Side-chain preferences of a nanobody at an acidic helical site

A glutamate near the C-terminus stood out on the target, a DUF86 domain-containing protein from Pseudomonadota. It lay in a helical surface where acidic side chains surrounded a few hydrophobic ones, facing the third hypervariable loop (CDR3) of a 113-residue nanobody. All structures and outcomes described here came from computation, and none from experiment.

The target sequence was: MPSRPPRHDPADCLTDIIDNAERIERYLAGMDRAAFEADGRTRDAVERCVERVCEAVHRLGDRAEALMPGDPWGDIRGTGNRLRHAYDRVDPDVIWAAARHEVPALAADARRALERLEDSDSDGG

The starting nanobody was: DVQLQASGGGSVQAGGSLRLSCVASQNIDSFYALGWYRQVPGSQRERVALIIRSYPTYAGSVEGRFTISRDNAKNSIYLQMNNLKPEDSAVYYCRAFRKRVYWGQGTQVTVSS

In silico complex, binder last:
């Protein structure tokens, strides 16, 4: 197999997860599922953010489970796979579930993981 | 290398307010975490406030009284300190984390009874 590109710093991946989760929260503020389905612009923006979260998880690889144990990795990786292989749009229900449930939970864990990485580096300095 | 310059310390009566500022020599949007720490003589530095991207957290002793914020356009981090108490007296340091930790020089805060 060809060698993979250099692995990303785990903190870069965690930051991407957090940043995109924050964007999703802003985009969905005050919106229920029916409003989300009716707003194609917001649906597209949220889908891009979910895709970026899934890509960050992919880049973390095996480190994701070590850094953030107990997250629903099957659901997150499954959504990322559907986004990578879709002919057309991914089902809005899948995007809504990821945006409202999986991504916020993952972002909370990503913030805790980043705090742990920061504390480890302060001990070295 | 990253330079952090803290300012805004001074003397104030208990119940007063101060606003600390910290200016970075590089774009702070690239940092994973930014924070304020404080130290009294003879003790280790303690974390007062941490902001991870846009999510702030605080030490229990300052929650509700202190607010950390960032302004990416000005490459600056702030600590608004309200309802100051004598036990808040310390040297305050800003801290930034991106692949490694960078510290600013301290700024003295003195709160008199």
């Amino acid at each position: 197999m060809p060698s993979r590109p250099p692995r990303h710093d785990p903190a870069d991946c965690l930051t991407d997860i957090i940043d995109n989760a924050e964007r999703i929260e802003r985009y969905l503020a005050g919106m229920d599922r029916a409003a989300f389905e009716a707003d194609g612009r917001t649906r597209d923006a949220v889908e891009r953010c979910v895709e970026r979260v899934c890509e960050a998880v992919h880049r973390l690889g095996d480190r994701a489970e070590a850094l953030m144990p107990g997250d629903p990795w099957g659901d997150i990786r499954g959504t990322g796979n559907r986004l990578r292989h879709a002919y057309d749009r991914v089902d809005p229900d899948v995007i809504w579930a990821a945006a409202r449930h999986e991504v916020p939970a993952l972002a909370a864990d990503a913030r805790r993981a980043l705090e742990r990485l920061e504390d480890s580096d302060s001990d070295g300095g | 290398d990253v330079q952090l310059q803290a300012s805004g310390g001074g003397s104030v009566q208990a119940g007063g307010s101060l606003r600390l500022s910290c200016v970075a020599s590089q774009n702070i949007d690239s940092f994973y975490a930014l924070g304020w720490y404080r130290q009294v003589p003879g003790s280790q530095r303690e974390r007062v406030a941490l902001i991870i991207r846009s999510y702030p957290t605080y030490a229990g002793s300052v929650e509700g009284r202190f607010t950390i914020s960032r302004d990416n356009a000005k490459n600056s981090i702030y600590l608004q300190m309200n309802n100051l108490k004598p036990e808040d007296s310390a040297v305050y340091y800003c801290r930034a984390f991106r692949k490694r930790v960078y510290w600013g020089q301290g700024t003295q805060v003195t709160v008199s009874s």

Residues are numbered sequentially along each chain, without an antibody numbering scheme. That glutamate, Glu118, initially met Arg95 and Phe97 of the binder's CDR3. Tyr32 in CDR1 lay against the target's Ala11, Asp12 and Leu114, while CDR2 reached from the target's Asp19 and Glu22 across to Arg111 and Glu115. A script chose mutations in the binder, and each candidate was built on and compared with the incumbent, the best design up to that point.

The first candidate combined Tyr32 to Met, Ala33 to Asn, Arg53 to Asn and Phe97 to Lys, and versus the incumbent it was predicted to bind far worse. It could not be placed reliably on the target. Aromatic rings were gone from beside the target's Leu114 and Leu117, as was the charge that had paired with Asp19, but no single mutation could be blamed.

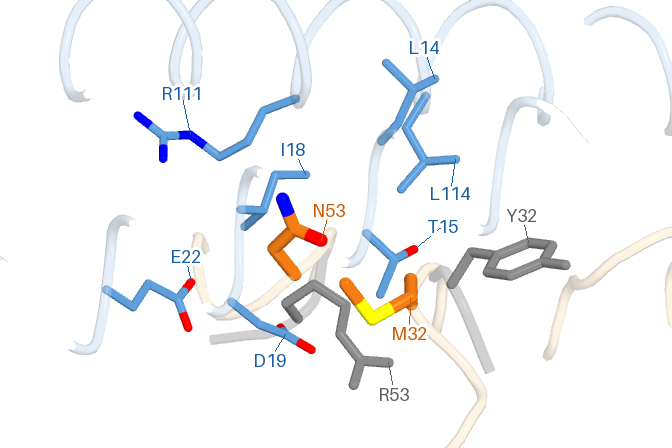
Binder Arg53 to Asn and Tyr32 to Met, laid onto the earlier pose near target Thr15, Asp19 and Leu114, with old side chains gray, new ones orange and target residues blue. Here and below, any dashes link polar atoms that lie close in one sampled model; the description keeps to bonds found in a majority of the models.

With Leu50 to Ile and Ser54 to Asn, both in CDR2, the modelled interaction suffered, and the binder's position became uncertain. Leu50 had rested on the target's Glu115, and Ser54 had hydrogen-bonded to Glu22 through both backbone and side chain. Either the earlier branching of isoleucine or the extra bulk of asparagine might have disturbed that fit.

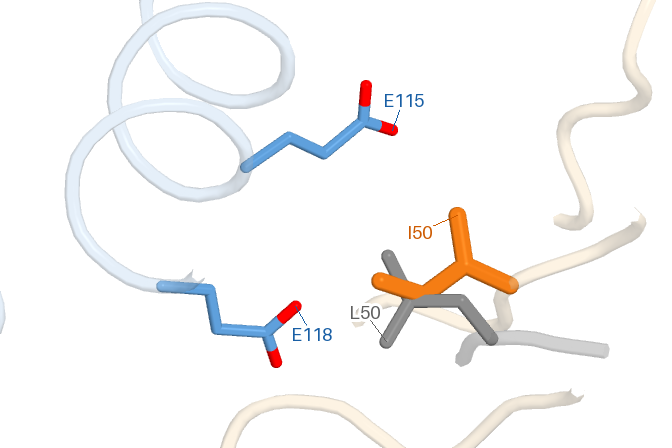
Binder Leu50 to Ile beside target Glu115 and Glu118.

For this binder, Tyr32 to His was predicted to help binding greatly. Histidine kept the packing against the target's Ala11, Asp12 and Leu114, but hydrogen-bonded to Thr15 where tyrosine had bonded to Asp12. The gain came despite the loss of a salt bridge between binder Lys99 and Asp12, suggesting that a compact polar ring suited this partly hydrophobic spot. This candidate became the incumbent.

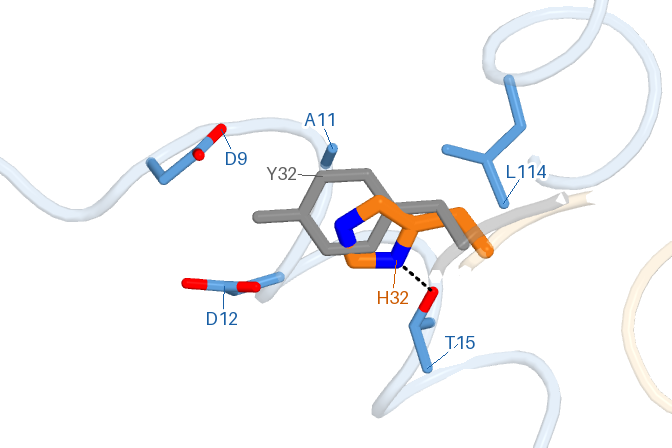
Binder Tyr32 to His among target Ala11, Asp12, Thr15 and Leu114.

Versus that incumbent, a candidate carrying Ala33 to Ser, Tyr55 to Phe, Phe97 to Tyr and Val101 to Leu was expected to bind better. Ser33 hydrogen-bonded to the target's Glu118, which alanine had only grazed. Tyr97 bonded to Asp121 but left Leu117, and Leu101 traded valine's contacts with Asp121 for packing on Glu118 and Ser122. Phe55 stayed on Arg111 while giving up tyrosine's contact with Glu22 and hydrogen bond to Glu25, and the binder's framework Arg47 lost its salt bridges to Glu115 and Glu118. The new hydroxyls plausibly suited the carboxylates, though their contributions could not be separated. All four mutations were carried forward.

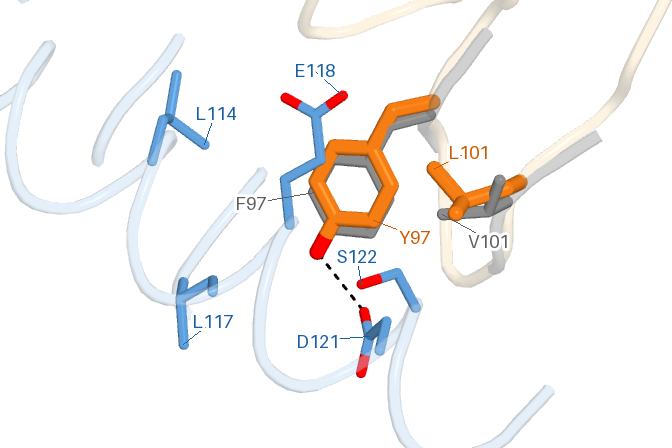
Binder Phe97 to Tyr and Val101 to Leu near target Leu117, Glu118, Asp121 and Ser122.

The predicted interaction between the target and the Tyr97 to Val variant suffered badly. No dependable pose emerged. Tyrosine had lain along the target's Glu118 and Asp121, and short, branched valine probably could not cover the same stretch of helix.

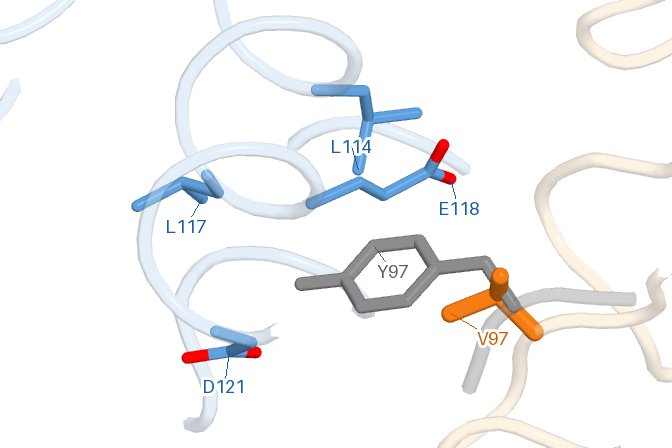
Binder Tyr97 to Val facing target Leu117, Glu118 and Asp121.

Phe55 to Trp together with Leu101 to Gln was computed to hinder binding severely. Trp55 still lay on the target's Arg111, and Gln101 kept Ser122 while exchanging packing on Glu118 for a hydrogen bond to its backbone. The target's Glu115 lost contact with binder Ile52 and regained Arg47. These modest shifts did not explain so large a decline.

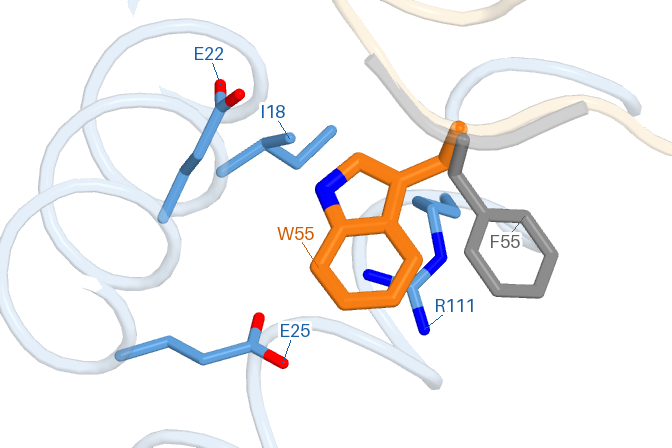
Binder Phe55 to Trp near target Ile18, Glu22 and Arg111.

Versus the incumbent, Tyr97 to Met was predicted to bind far worse. Methionine reached the target's Glu118 but made no contact with Asp121. A hydrogen bond from binder His32 to Asp12 and renewed pairing of Arg47 with Glu115 did not compensate. Taken with valine, this suggested that hydrophobicity alone was insufficient at position 97 and that the broad ring mattered.

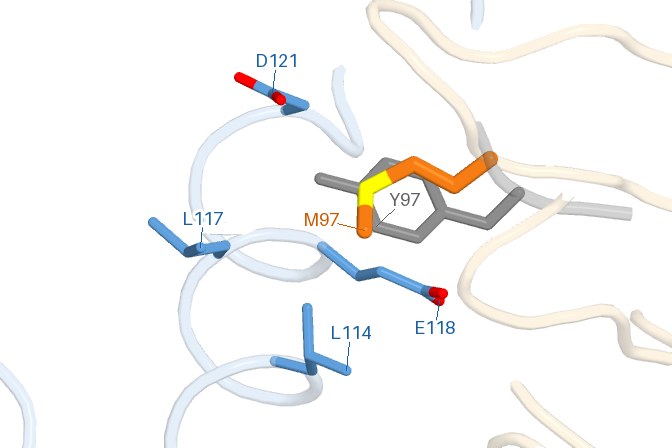
Binder Tyr97 to Met facing target Leu117, Glu118 and Asp121.

The modelled interaction also suffered heavily with His32 to Phe, which left no trustworthy pose. Phenylalanine retained a ring but could not supply histidine's hydrogen bond to the target's Thr15. Since the original tyrosine had also carried a polar group, the position appeared to need hydrogen bonding as well as a flat surface.

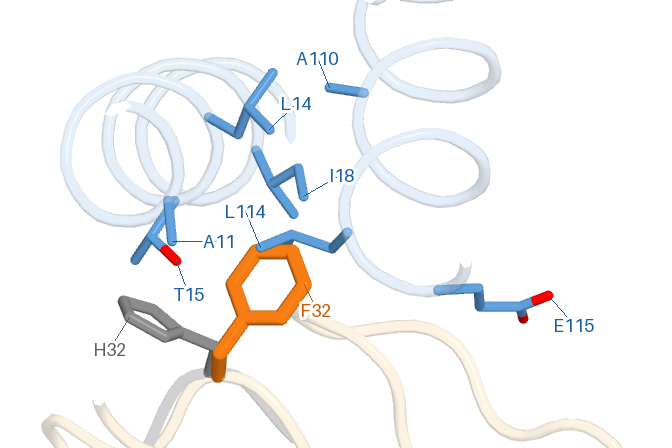
Binder His32 to Phe, laid onto the earlier pose near target Ala11, Thr15 and Leu114.

For this binder, Leu50 to Arg with Arg98 to Gly was expected to help binding. Arg50 preserved leucine's packing on the target's Glu115 and added salt bridges to Glu115, Glu118 and Asp119, a natural match for a long, positively charged side chain. Position 98 made no lasting contact in either form, although glycine could have acted through loop shape. Binder Ile52 gained contact with Leu114, and Leu101 with Asp121, while Tyr97 lost both its packing and its hydrogen bond there. Both mutations entered the incumbent.

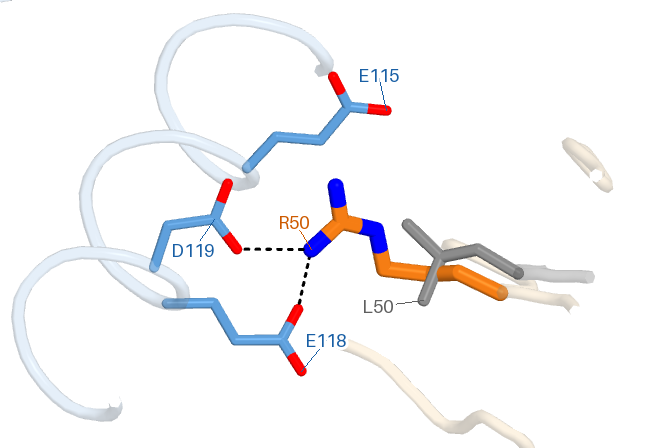
Binder Leu50 to Arg beside target Glu115, Glu118 and Asp119.

The next candidate carried Ile52 to Val, Phe55 to Gly, Thr57 to Val and Arg95 to Ala, and versus the incumbent it was predicted to bind far worse. Its placement was unresolved. The mutations trimmed side chains that had covered the target's Leu114, Glu115, Arg111 and Glu118, whereas Thr57 had only brushed Glu115. Lost packing was a plausible cause, but could not be assigned to one position.

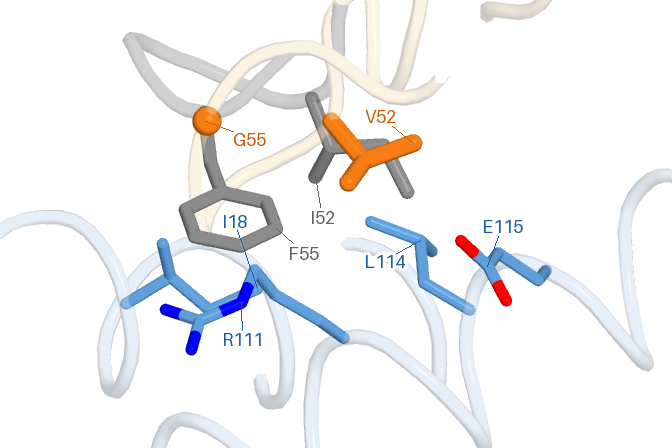
Binder Ile52 to Val and Phe55 to Gly, laid onto the earlier pose near target Arg111, Leu114 and Glu115.

The computed interaction between the target and the variant bearing Arg53 to Asn and Phe55 to Asp suffered. Arg53 had packed on the target's Thr15 and Ile18 and paired with Asp19, whereas asparagine met Glu22 instead, with a hydrogen bond. Asp55 formed a salt bridge and a backbone hydrogen bond with Arg111, and binder Tyr97 slipped off Leu117. The new polar contacts apparently did not repay those losses, perhaps because the pair also made the binder more negative against an acidic surface.

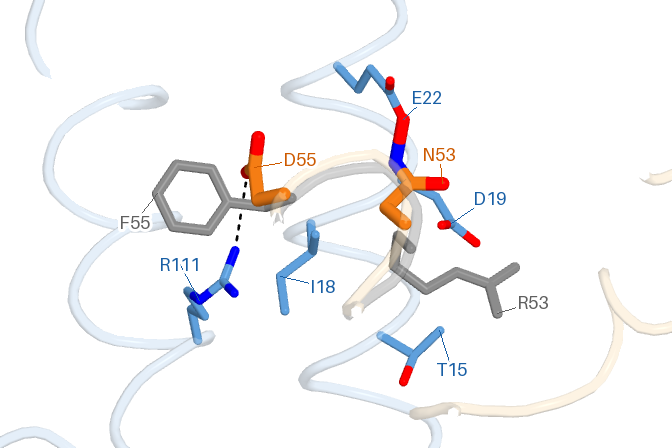
Binder Arg53 to Asn and Phe55 to Asp near target Thr15, Ile18, Asp19, Glu22 and Arg111.

Ile52 to Phe combined with Ser54 to Gln was predicted to hinder binding greatly. Phe52 occupied the same place on the target's Leu114 and Glu115, but Gln54 scarcely reached Glu22 and lost serine's hydrogen bonds. Elsewhere the binder's Arg47 parted from Asp119, Arg53 from Thr15 and Tyr97 from Leu117. Either larger side chain might have displaced CDR2.

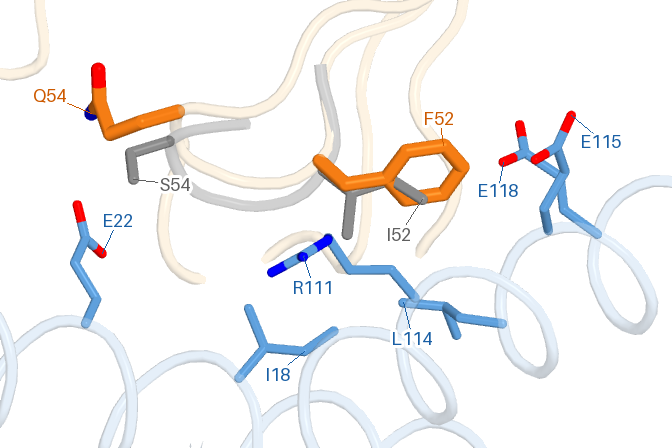
Binder Ile52 to Phe and Ser54 to Gln near target Glu22, Leu114 and Glu115.

Versus the incumbent, Arg50 to Pro was expected to bind worse. Proline made no stable contact, abandoning the target's Glu115, Glu118 and Asp119, and binder Ile52 lost Leu114. Tyr97 recovered its contacts with Asp121 without making up the difference. This single mutation supported a real contribution from Arg50, although proline might also have distorted the backbone.

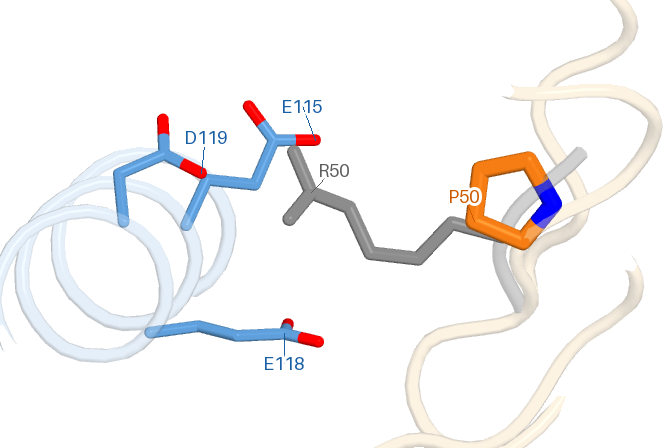
Binder Arg50 to Pro beside target Glu115, Glu118 and Asp119.

The modelled interaction was essentially unaffected by Arg95 to Ser. Arginine had packed and formed a salt bridge with the target's Glu118 and hydrogen-bonded to Ser122, while serine only skimmed Glu118. These contacts were apparently dispensable, possibly because the binder's Arg50 and Ser33 already engaged that glutamate. The incumbent kept Arg95.

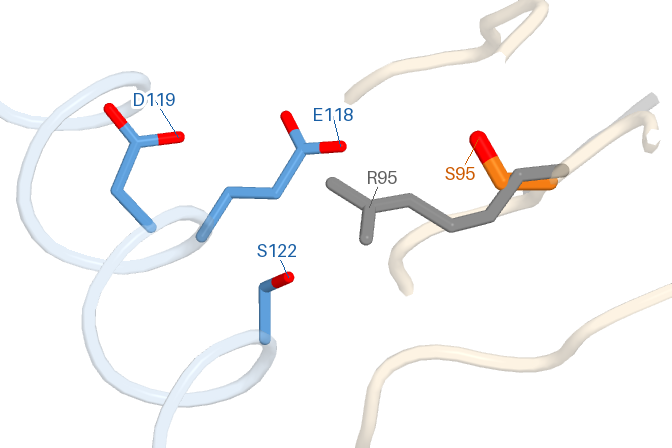
Binder Arg95 to Ser near target Glu118, Asp119 and Ser122.

For this binder, Ser33 to Arg was predicted to hinder binding severely. The complex had no reliable arrangement. Although arginine complemented the charge of the target's Glu118, it replaced a small residue already close enough to hydrogen-bond, and probably lacked room.

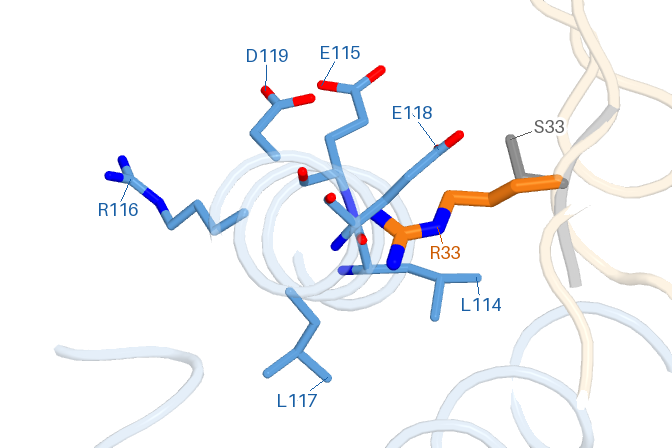
Binder Ser33 to Arg, laid onto the earlier pose near target Leu114, Glu115 and Glu118.

Versus the incumbent, the combination of His32 to Glu, Arg50 to His, Arg95 to Pro and Leu101 to His was computed to bind far worse. It too lacked a credible pose. Possible causes included a carboxylate introduced near the target's Asp12, the removal of both arginines from Glu118, a proline at the base of CDR3 and altered packing on Asp121 and Ser122.

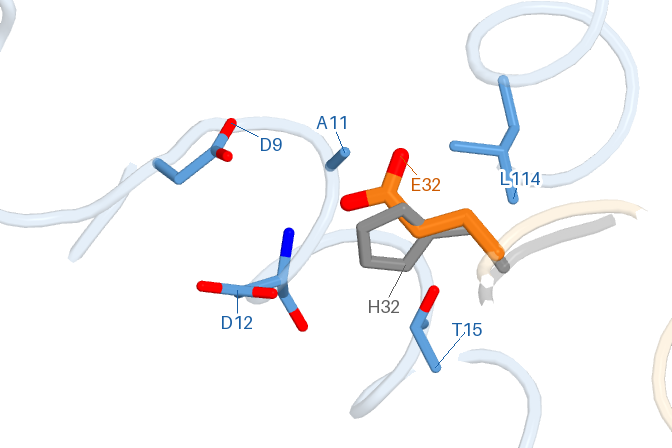
Binder His32 to Glu, laid onto the earlier pose near target Asp9, Asp12 and Thr15.

The predicted interaction between the target and the variant with Tyr97 to Arg and Leu101 to Ser suffered. Arg97 kept the target's Glu118 and formed a salt bridge with Asp121, but left Leu117. Ser101 retained only a glancing contact with Asp121, where leucine had covered it and Ser122. Binder His32 lost its packing on Asp12 and now rested on Thr15 without a hydrogen bond. An added charge pair seemingly could not replace the lost fit.

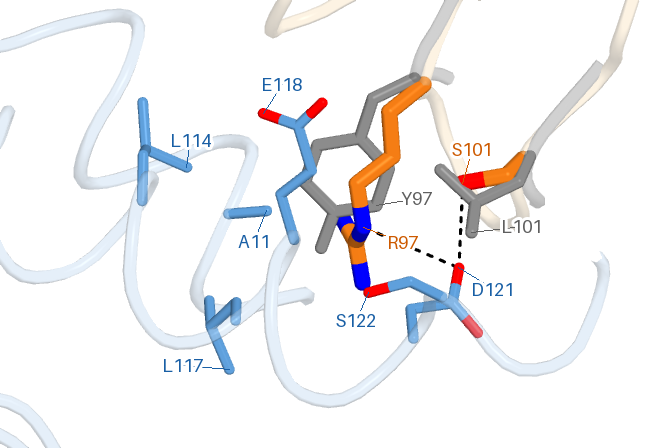
Binder Tyr97 to Arg and Leu101 to Ser near target Leu117, Glu118, Asp121 and Ser122.

The best design overall therefore carried Tyr32 to His, Ala33 to Ser, Leu50 to Arg, Tyr55 to Phe, Phe97 to Tyr, Arg98 to Gly and Val101 to Leu. It was predicted to bind far better than the starting nanobody, with a confidently modelled interface.

Its sequence was: DVQLQASGGGSVQAGGSLRLSCVASQNIDSFHSLGWYRQVPGSQRERVARIIRSFPTYAGSVEGRFTISRDNAKNSIYLQMNNLKPEDSAVYYCRAYGKRLYWGQGTQVTVSS

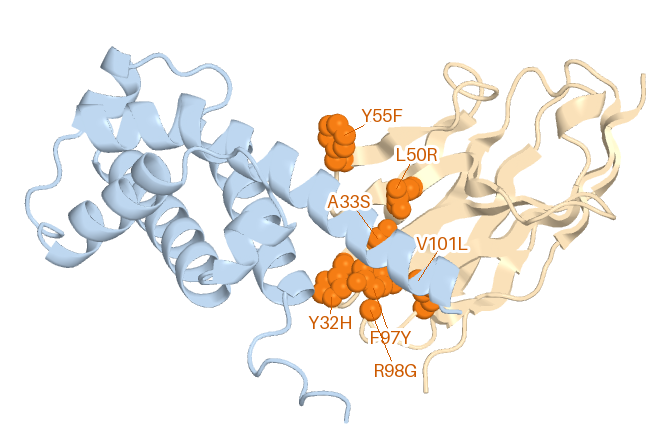
The final complex, with the target pale blue, the binder pale orange and side chains that differ from the start shown as orange spheres.

For this target, the predictions favored close packing combined with selectively placed positive charge. Single mutations gave the clearest guidance: a compact polar ring, histidine, at binder position 32 against the target's Thr15 and Leu114; an aromatic ring, tyrosine, at 97 along Leu117 and Glu118; a small residue such as serine at 33 beside Glu118; and arginine at 50 among Glu115, Glu118 and Asp119. Combined mutations gave weaker support for keeping the binder's Ile52 on Leu114, Arg53 at Asp19, Ser54 at Glu22, Phe55 on Arg111 and Leu101 over Asp121 and Ser122. Position 95 tolerated serine.

The predictions disfavored a nonpolar ring at binder position 32, aliphatic replacements at 97, a bulky residue at 33 and proline at 50. Candidates that enlarged Ser54 or made the binder more negative also fared poorly, though always alongside other changes. Even on so acidic a surface, the models favored an added arginine only where it appeared to have room and preserved the existing packing.